# A nanobody against a putative Se/S carrier protein-like domain

The target is a putative Se/S carrier protein-like domain-containing protein from Caminicella sporogenes: MIAGQNAKYYLIVFNSKNHAYYLESILKKSGYNPKLINVPKYLSKHCSLGLIIYDENIVKFSIEKIEEKKLDIYKVYKYCFKNRKKIYEVIYKS

The starting nanobody, numbered sequentially along its chain, is: EVQLQASGGGLVQAGGSLRLSCAASRSITEFIRNGWYRQAPGKQRELVASILPFDITLYPDSVKGRFAISRDNAENTVYLQMNSLKPEDTAVYYCNTETSFSKDFWGQGTQVTVSS

Predicted starting complex, target first:
Amino acid sequence: MIAGQNAKYYLIVFNSKNHAYYLESILKKSGYNPKLINVPKYLSKHCSLGLIIYDENIVKFSIEKIEEKKLDIYKVYKYCFKNRKKIYEVIYKS
Amino acid sequence: EVQLQASGGGLVQAGGSLRLSCAASRSITEFIRNGWYRQAPGKQRELVASILPFDITLYPDSVKGRFAISRDNAENTVYLQMNSLKPEDTAVYYCNTETSFSKDFWGQGTQVTVSS
Repeated sequence: MIAGQNAKYYLIVFNSKNHAYYLESILKKSGYNPKLINVPKYLSKHCSLGLIIYDENIVKFSIEKIEEKKLDIYKVYKYCFKNRKKIYEVIYKS
Repeated sequence: EVQLQASGGGLVQAGGSLRLSCAASRSITEFIRNGWYRQAPGKQRELVASILPFDITLYPDSVKGRFAISRDNAENTVYLQMNSLKPEDTAVYYCNTETSFSKDFWGQGTQVTVSS
């Protein structure tokens, strides 16, 4: 399900599906096409949508928009390879 | 366990400046949010500055343009530069940090008093 097993990327997990669609729309209008996914259970509270983003500048923009519009998110994860292991690090939450 | 040591408060004339420091007992790169709050007598504690990942900074309108939050990862210290101070800024200022595990840690307050 999660693409790019060895690639560094970010995953924004939403508590509100409408807010996931909203941010996706804003990013598309700005010229970035994030990947919308159903988030695996171990990364969410329940059936949640998420956005996969590879570009750190887009992640920064996304967090700024989340704060500005008070979007209801669960967590933002950084997926990376650390100490020979693949991990999701929490880098932001509401 | 994170310990925070706030300092730099004092008495200053209106229009003056102060710089508050918040030294952390652990690397501040482990924190997902660092903030400064203030509480004046009879008022609720209010956020005055936050610094988030990617150096995103947030300020309420009451201090925007006058206050600047920053951090020095090498010194494990978060700063609040307060310029153009007004008597309304008189309060006890608290630093705060939030970890990825939903734990908030608070420093002791430092008094800032701005005279007319």

All structures and binding outcomes here are computed predictions, untested by experiment.

## CDR2 and the target's helix and strands

Are the CDR2 replacements L52V, P53A and L58T likely to make the binder stickier toward the target? Yes, likely stickier, and this design becomes the incumbent, the best so far. Binder position 52 trades the target's helical E67 for Y92 on a strand, plausibly a better partner for a hydrophobic side chain. A53 brushes the target's I63 as well as I91, while T58 only grazes E67, which L58 lay against. The trial cannot say which replacement matters most.

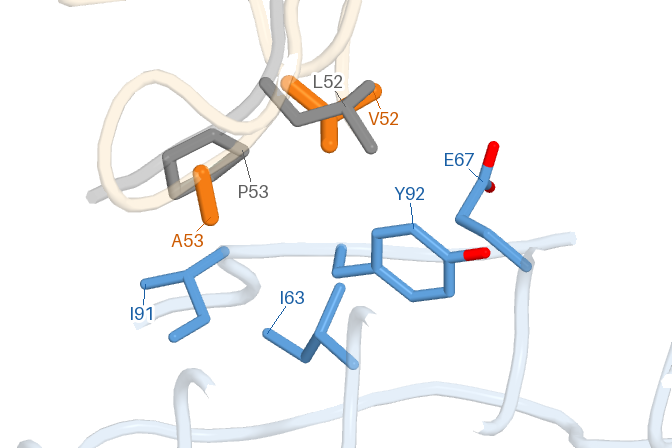
L52V and P53A near the target's I63, E67, I91 and Y92, with old side chains gray, new ones orange and target residues blue. In every panel, a dashed line is a polar contact in that particular model; the text counts only contacts that most of the models share.

If we swap in V52A, does the binder hold on any differently? Yes, its predicted hold is far weaker. Alanine still meets the target's Y92, but probably fills the space less well. Elsewhere, binder I32 gains contact with target V90, and a hydrogen bond forms from binder R33 to the backbone of target K93, while binder T99 loses its backbone hydrogen bond to K93.

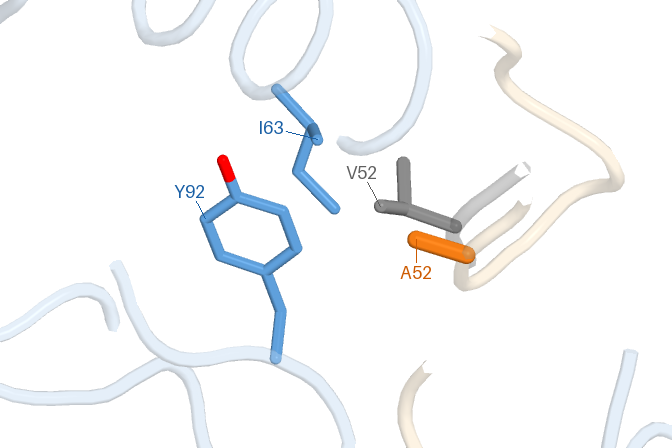
V52A with the target's I63 and Y92.

What effect does I56V, also in CDR2, have on binding? A favourable one: predicted binding improves, and V56 joins the incumbent. Both side chains rest against the target's helical K60, I63 and E64, so the contacts do not explain the gain. Valine, one carbon smaller, may simply fit more comfortably.

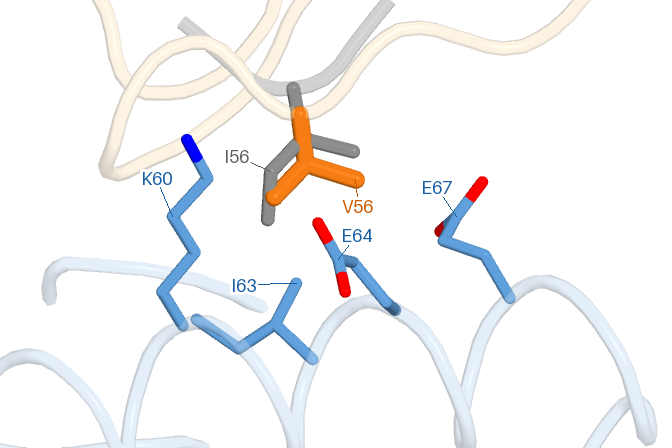
I56V with the target's K60, I63, E64 and E67.

Is F54Q likely to make the binder stickier? No, likely far less sticky. The CDR2 residue F54 nestles among the target's Y10, E56, V59, K60, I63 and I91, where helix meets strands. With glutamine, the binder has no reliably predicted position on the target. A flexible, polar amide is presumably a poor substitute for a flat ring among so many hydrophobic groups.

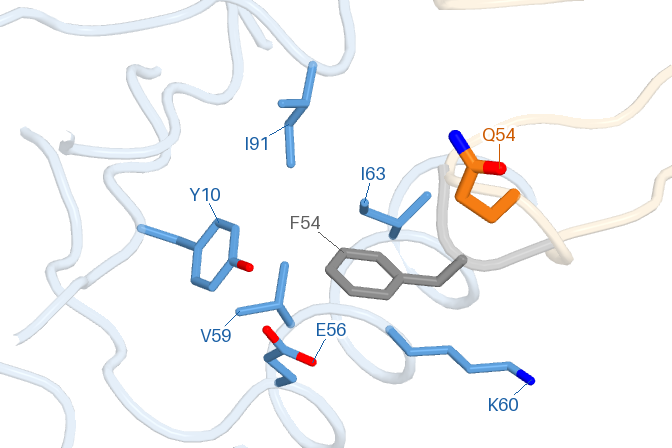
F54Q laid onto the incumbent's pose, with the target's Y10, E56, V59, K60, I63 and I91.

Does returning to leucine with V52L change the binder's hold? Yes, the modelled hold weakens sharply. Leucine keeps the target's Y92 and also reaches E67. Binder T58, which hydrogen-bonds to E67 in the incumbent, loses that bond and merely leans on the glutamate. Taken with V52A, this suggests a narrow size preference, with alanine too small and leucine intruding on a polar contact.

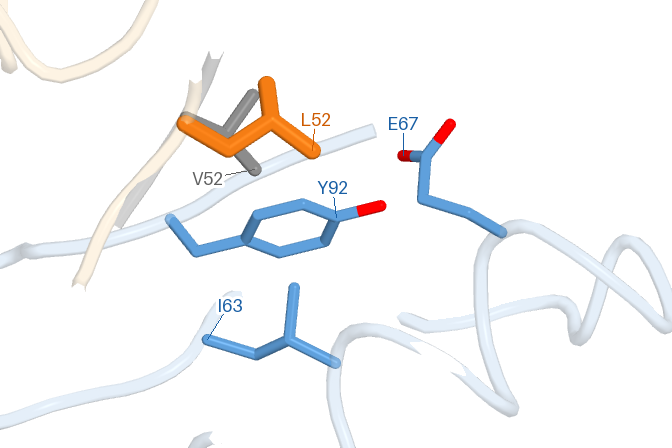
V52L with the target's I63, E67 and Y92.

## The binder's loops across the site

How do V56F in CDR2 and E98N and T99E in CDR3 affect binding? Very unfavourably: predicted binding suffers greatly, and the complex cannot be placed with confidence. Phenylalanine may crowd the target helix where V56 sits. Asparagine cannot keep E98's salt bridge to the target's K93, and position 99, which only skims K93, gains a charge. Any of these could contribute.

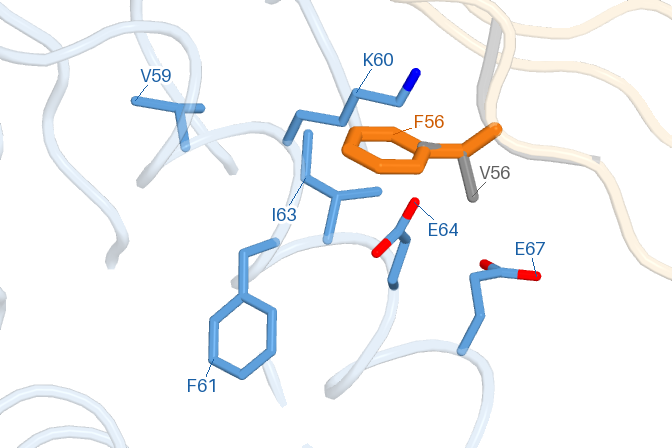
V56F laid onto the incumbent's pose, with the target's V59, K60, F61, I63, E64 and E67.

Are R33Y, F54L and S100T likely to make the binder stickier? No, likely much less sticky, with no dependable binding arrangement. Tyrosine removes the positive charge that CDR1's R33 pairs with the target's E67, and leucine removes the ring at 54. Threonine adds a methyl group where CDR3's S100 meets the target's V90. Their separate effects are unknown from this trial.

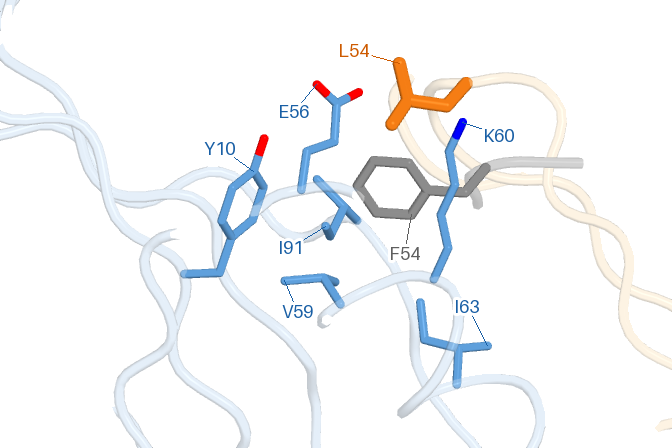
F54L with the target's Y10, E56, V59, K60, I63 and I91.

If we swap in F54W, does the binder hold on any differently? Yes, it is predicted to lose much of its hold. Tryptophan touches the same target residues as phenylalanine, so the contacts offer no explanation. Its larger ring system may fit the pocket awkwardly; being aromatic does not appear to be enough.

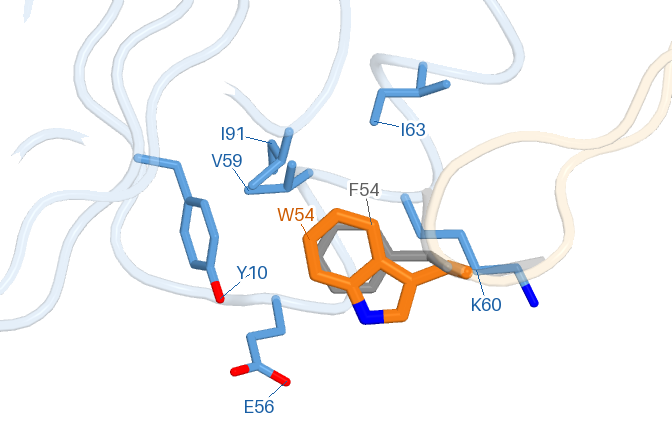
F54W with the target's Y10, E56, V59, K60, I63 and I91.

What do R33K, F54L and V56I do to binding? Predicted binding suffers badly, and the binder's placement becomes uncertain. Each replacement looks conservative, but lysine has less reach and fewer hydrogen-bond donors than arginine for engaging the target's E67. Leucine again displaces the ring, and isoleucine undoes the earlier gain at 56. Small chemical differences may add up.

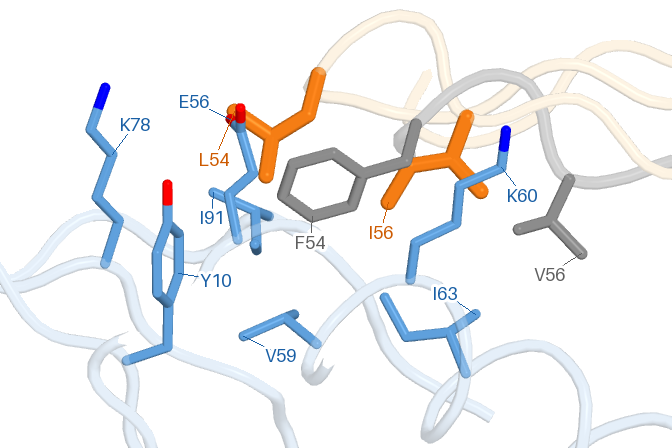
F54L and V56I with the target's Y10, E56, V59, K60, I63, K78 and I91.

Are I32K, V52I, T58D and S102D likely to make the binder stickier? No, likely far less sticky, and no convincing complex emerges. CDR1's I32 lies along the target's I91, Y92 and K93, where lysine would bring like charges together. Aspartate at 58 could similarly repel the target's E67, T58's hydrogen-bond partner. V52I enlarges a size-sensitive position, and S102D alters a faint contact with the target's K93. None can be blamed individually.

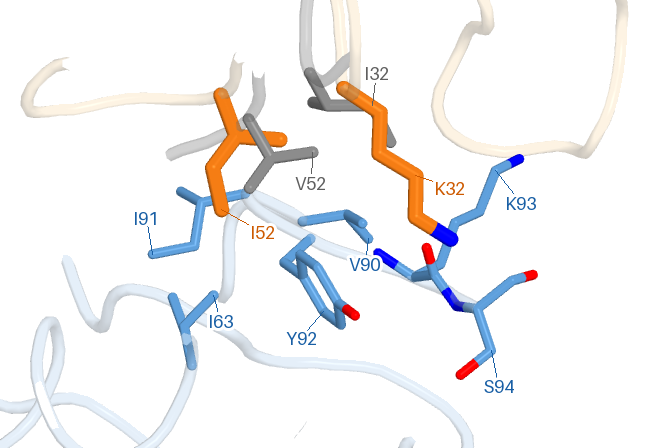
I32K and V52I laid onto the incumbent's pose, with the target's I63, V90, I91, Y92, K93 and S94.

With A53L, V56A, T58V and T99I, does the binder hold on any differently? Yes, its expected hold falls steeply, leaving its position unresolved. Leucine adds bulk where A53 lightly meets the target's I63 and I91, while alanine at 56 offers the helix less surface. Valine lacks the hydroxyl that T58 presents to the target's E67, and isoleucine puts a hydrophobic group near the target's K93. These are possible causes, tested only together.

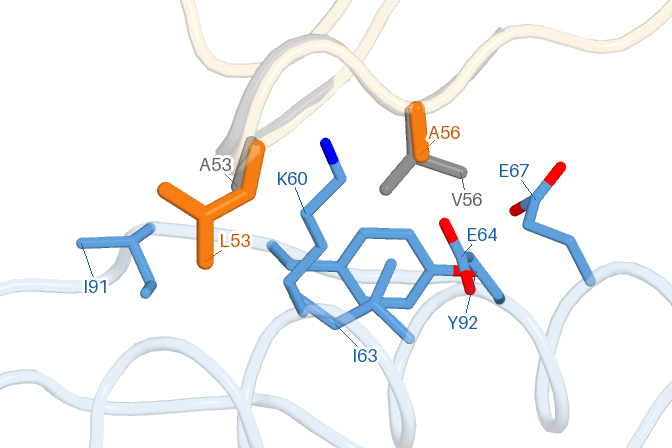
V56A and A53L laid onto the incumbent's pose, with the target's K60, I63, E64, E67, I91 and Y92.

What is the effect of R33G, S50T, F54L and S102T? Strongly unfavourable in the prediction, which yields no trustworthy arrangement. Glycine eliminates the salt bridge to the target's E67, and the ring at 54 is gone again. These look more consequential than adding methyl groups to binder S50 and S102, which barely reach the target's E67 and K93 respectively, though the trial does not separate them.

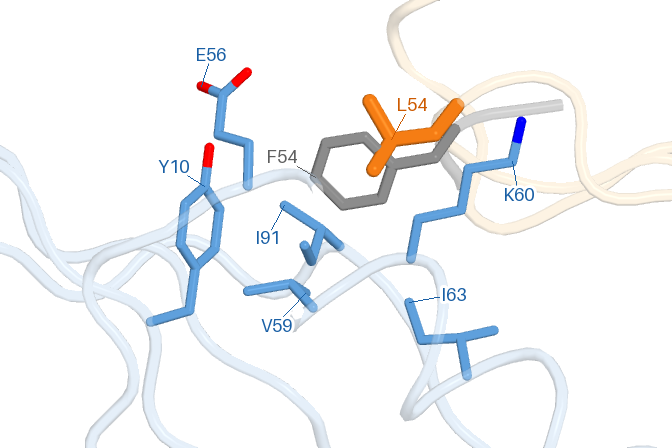
F54L laid onto the incumbent's pose, with the target's Y10, E56, V59, K60, I63 and I91.

## CDR1, the CDR2 pocket and CDR3

Is T29N in CDR1 likely to make the binder stickier? No, likely about unchanged, so the incumbent keeps T29. Neither threonine nor asparagine makes lasting contact with the target, which probably explains the indifference.

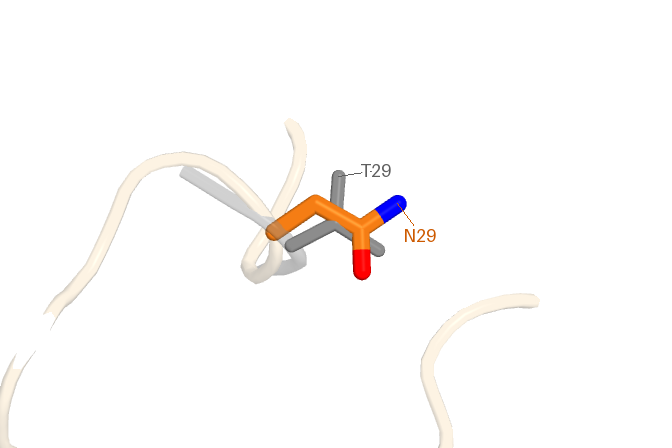
T29N, with no target residue close enough to draw.

If we swap in F54L alone, does the binder hold on any differently? Yes, the computed hold is much weaker. Leucine retains the target's E56, V59 and K60 but loses Y10, I63 and I91, apparently unable to span the pocket from helix to strands. This replacement could by itself account for the decline in the combinations containing it, so those trials say little about their other replacements, including those at binder R33.

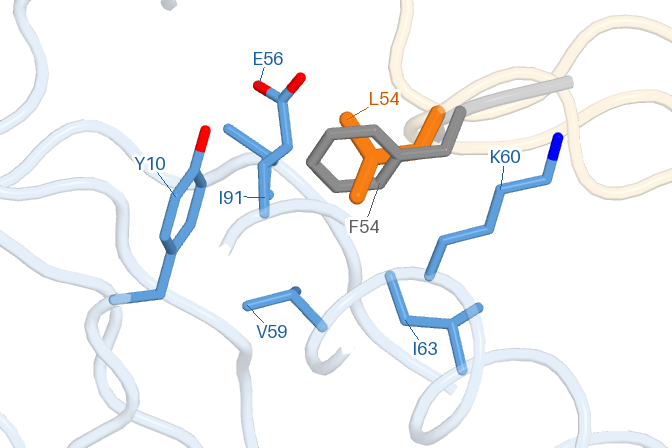
F54L with the target's Y10, E56, V59, K60, I63 and I91.

How do I32V and N34I in CDR1, with T99D and F101D in CDR3, affect binding? Favourably: predicted binding improves, and all four enter the incumbent. V32 keeps the target's I91 and K93 while exchanging Y92 for V90. D99 only skims K93, as threonine did, and binder positions 34 and 101 make no persistent target contact before or after. Binder E98 stops pressing against K93 but retains its salt bridge. Extra negative charge may suit that lysine, but the contacts give no clear explanation, and no single replacement earns the credit.

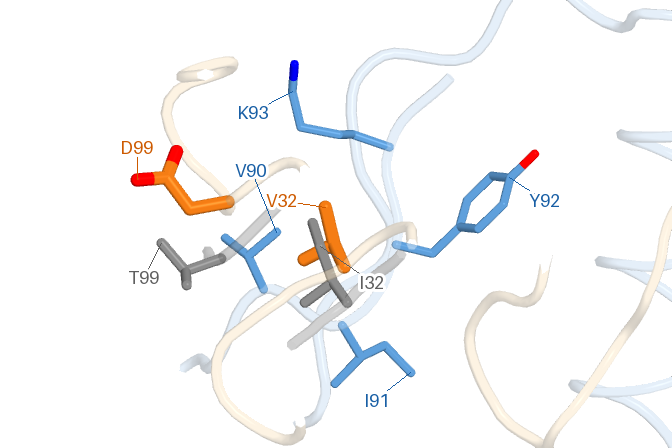
I32V and T99D with the target's V90, I91, Y92 and K93.

Is T29S likely to make the binder stickier? No, likely much the same, and the incumbent stands. Like threonine and asparagine, serine has no stable target contact here, so this position seems to tolerate small polar residues.

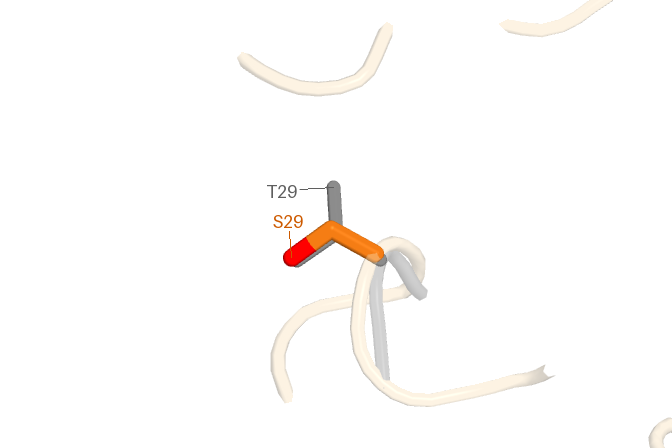
T29S, with no target residue close enough to draw.

## The whole interface

The best design carries I32V, N34I, L52V, P53A, I56V, L58T, T99D and F101D. It is predicted to bind far better than the starting nanobody, with a confidently modelled interface.

Its sequence is: EVQLQASGGGLVQAGGSLRLSCAASRSITEFVRIGWYRQAPGKQRELVASIVAFDVTTYPDSVKGRFAISRDNAENTVYLQMNSLKPEDTAVYYCNTEDSDSKDFWGQGTQVTVSS

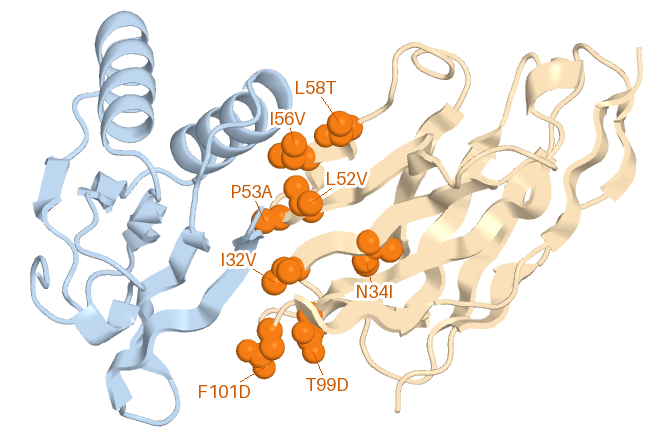
The whole final complex, with the target pale blue, the binder pale orange and side chains that differ from the start shown as orange spheres.

The predictions favour phenylalanine at binder position 54, spanning the target's pocket of Y10, E56, V59, K60, I63 and I91. Around it they favour compact hydrophobic side chains: valine at 52 against the target's Y92, and valine at 56 against its K60, I63 and E64. Binder A53 against target I91 and binder V32 along target V90, I91 and K93 fit this pattern, though both arrive with other replacements.

The favoured design also gives the target's charges polar partners. Target E67 receives a salt bridge from binder R33 and a hydrogen bond from T58. Target K93 receives a salt bridge from binder E98 and hydrogen bonds from S102 and, at its backbone, R33, while binder S100 rests on target V90. These roles come from the modelled contacts, since no trial changes those binder residues singly.

The predictions argue most clearly against glutamine, leucine or tryptophan at binder position 54, alanine or leucine at 52, and, less strongly, isoleucine at 56. More tentatively, they discourage bulk at 53 or 56 and like charges facing the target's E67 or K93.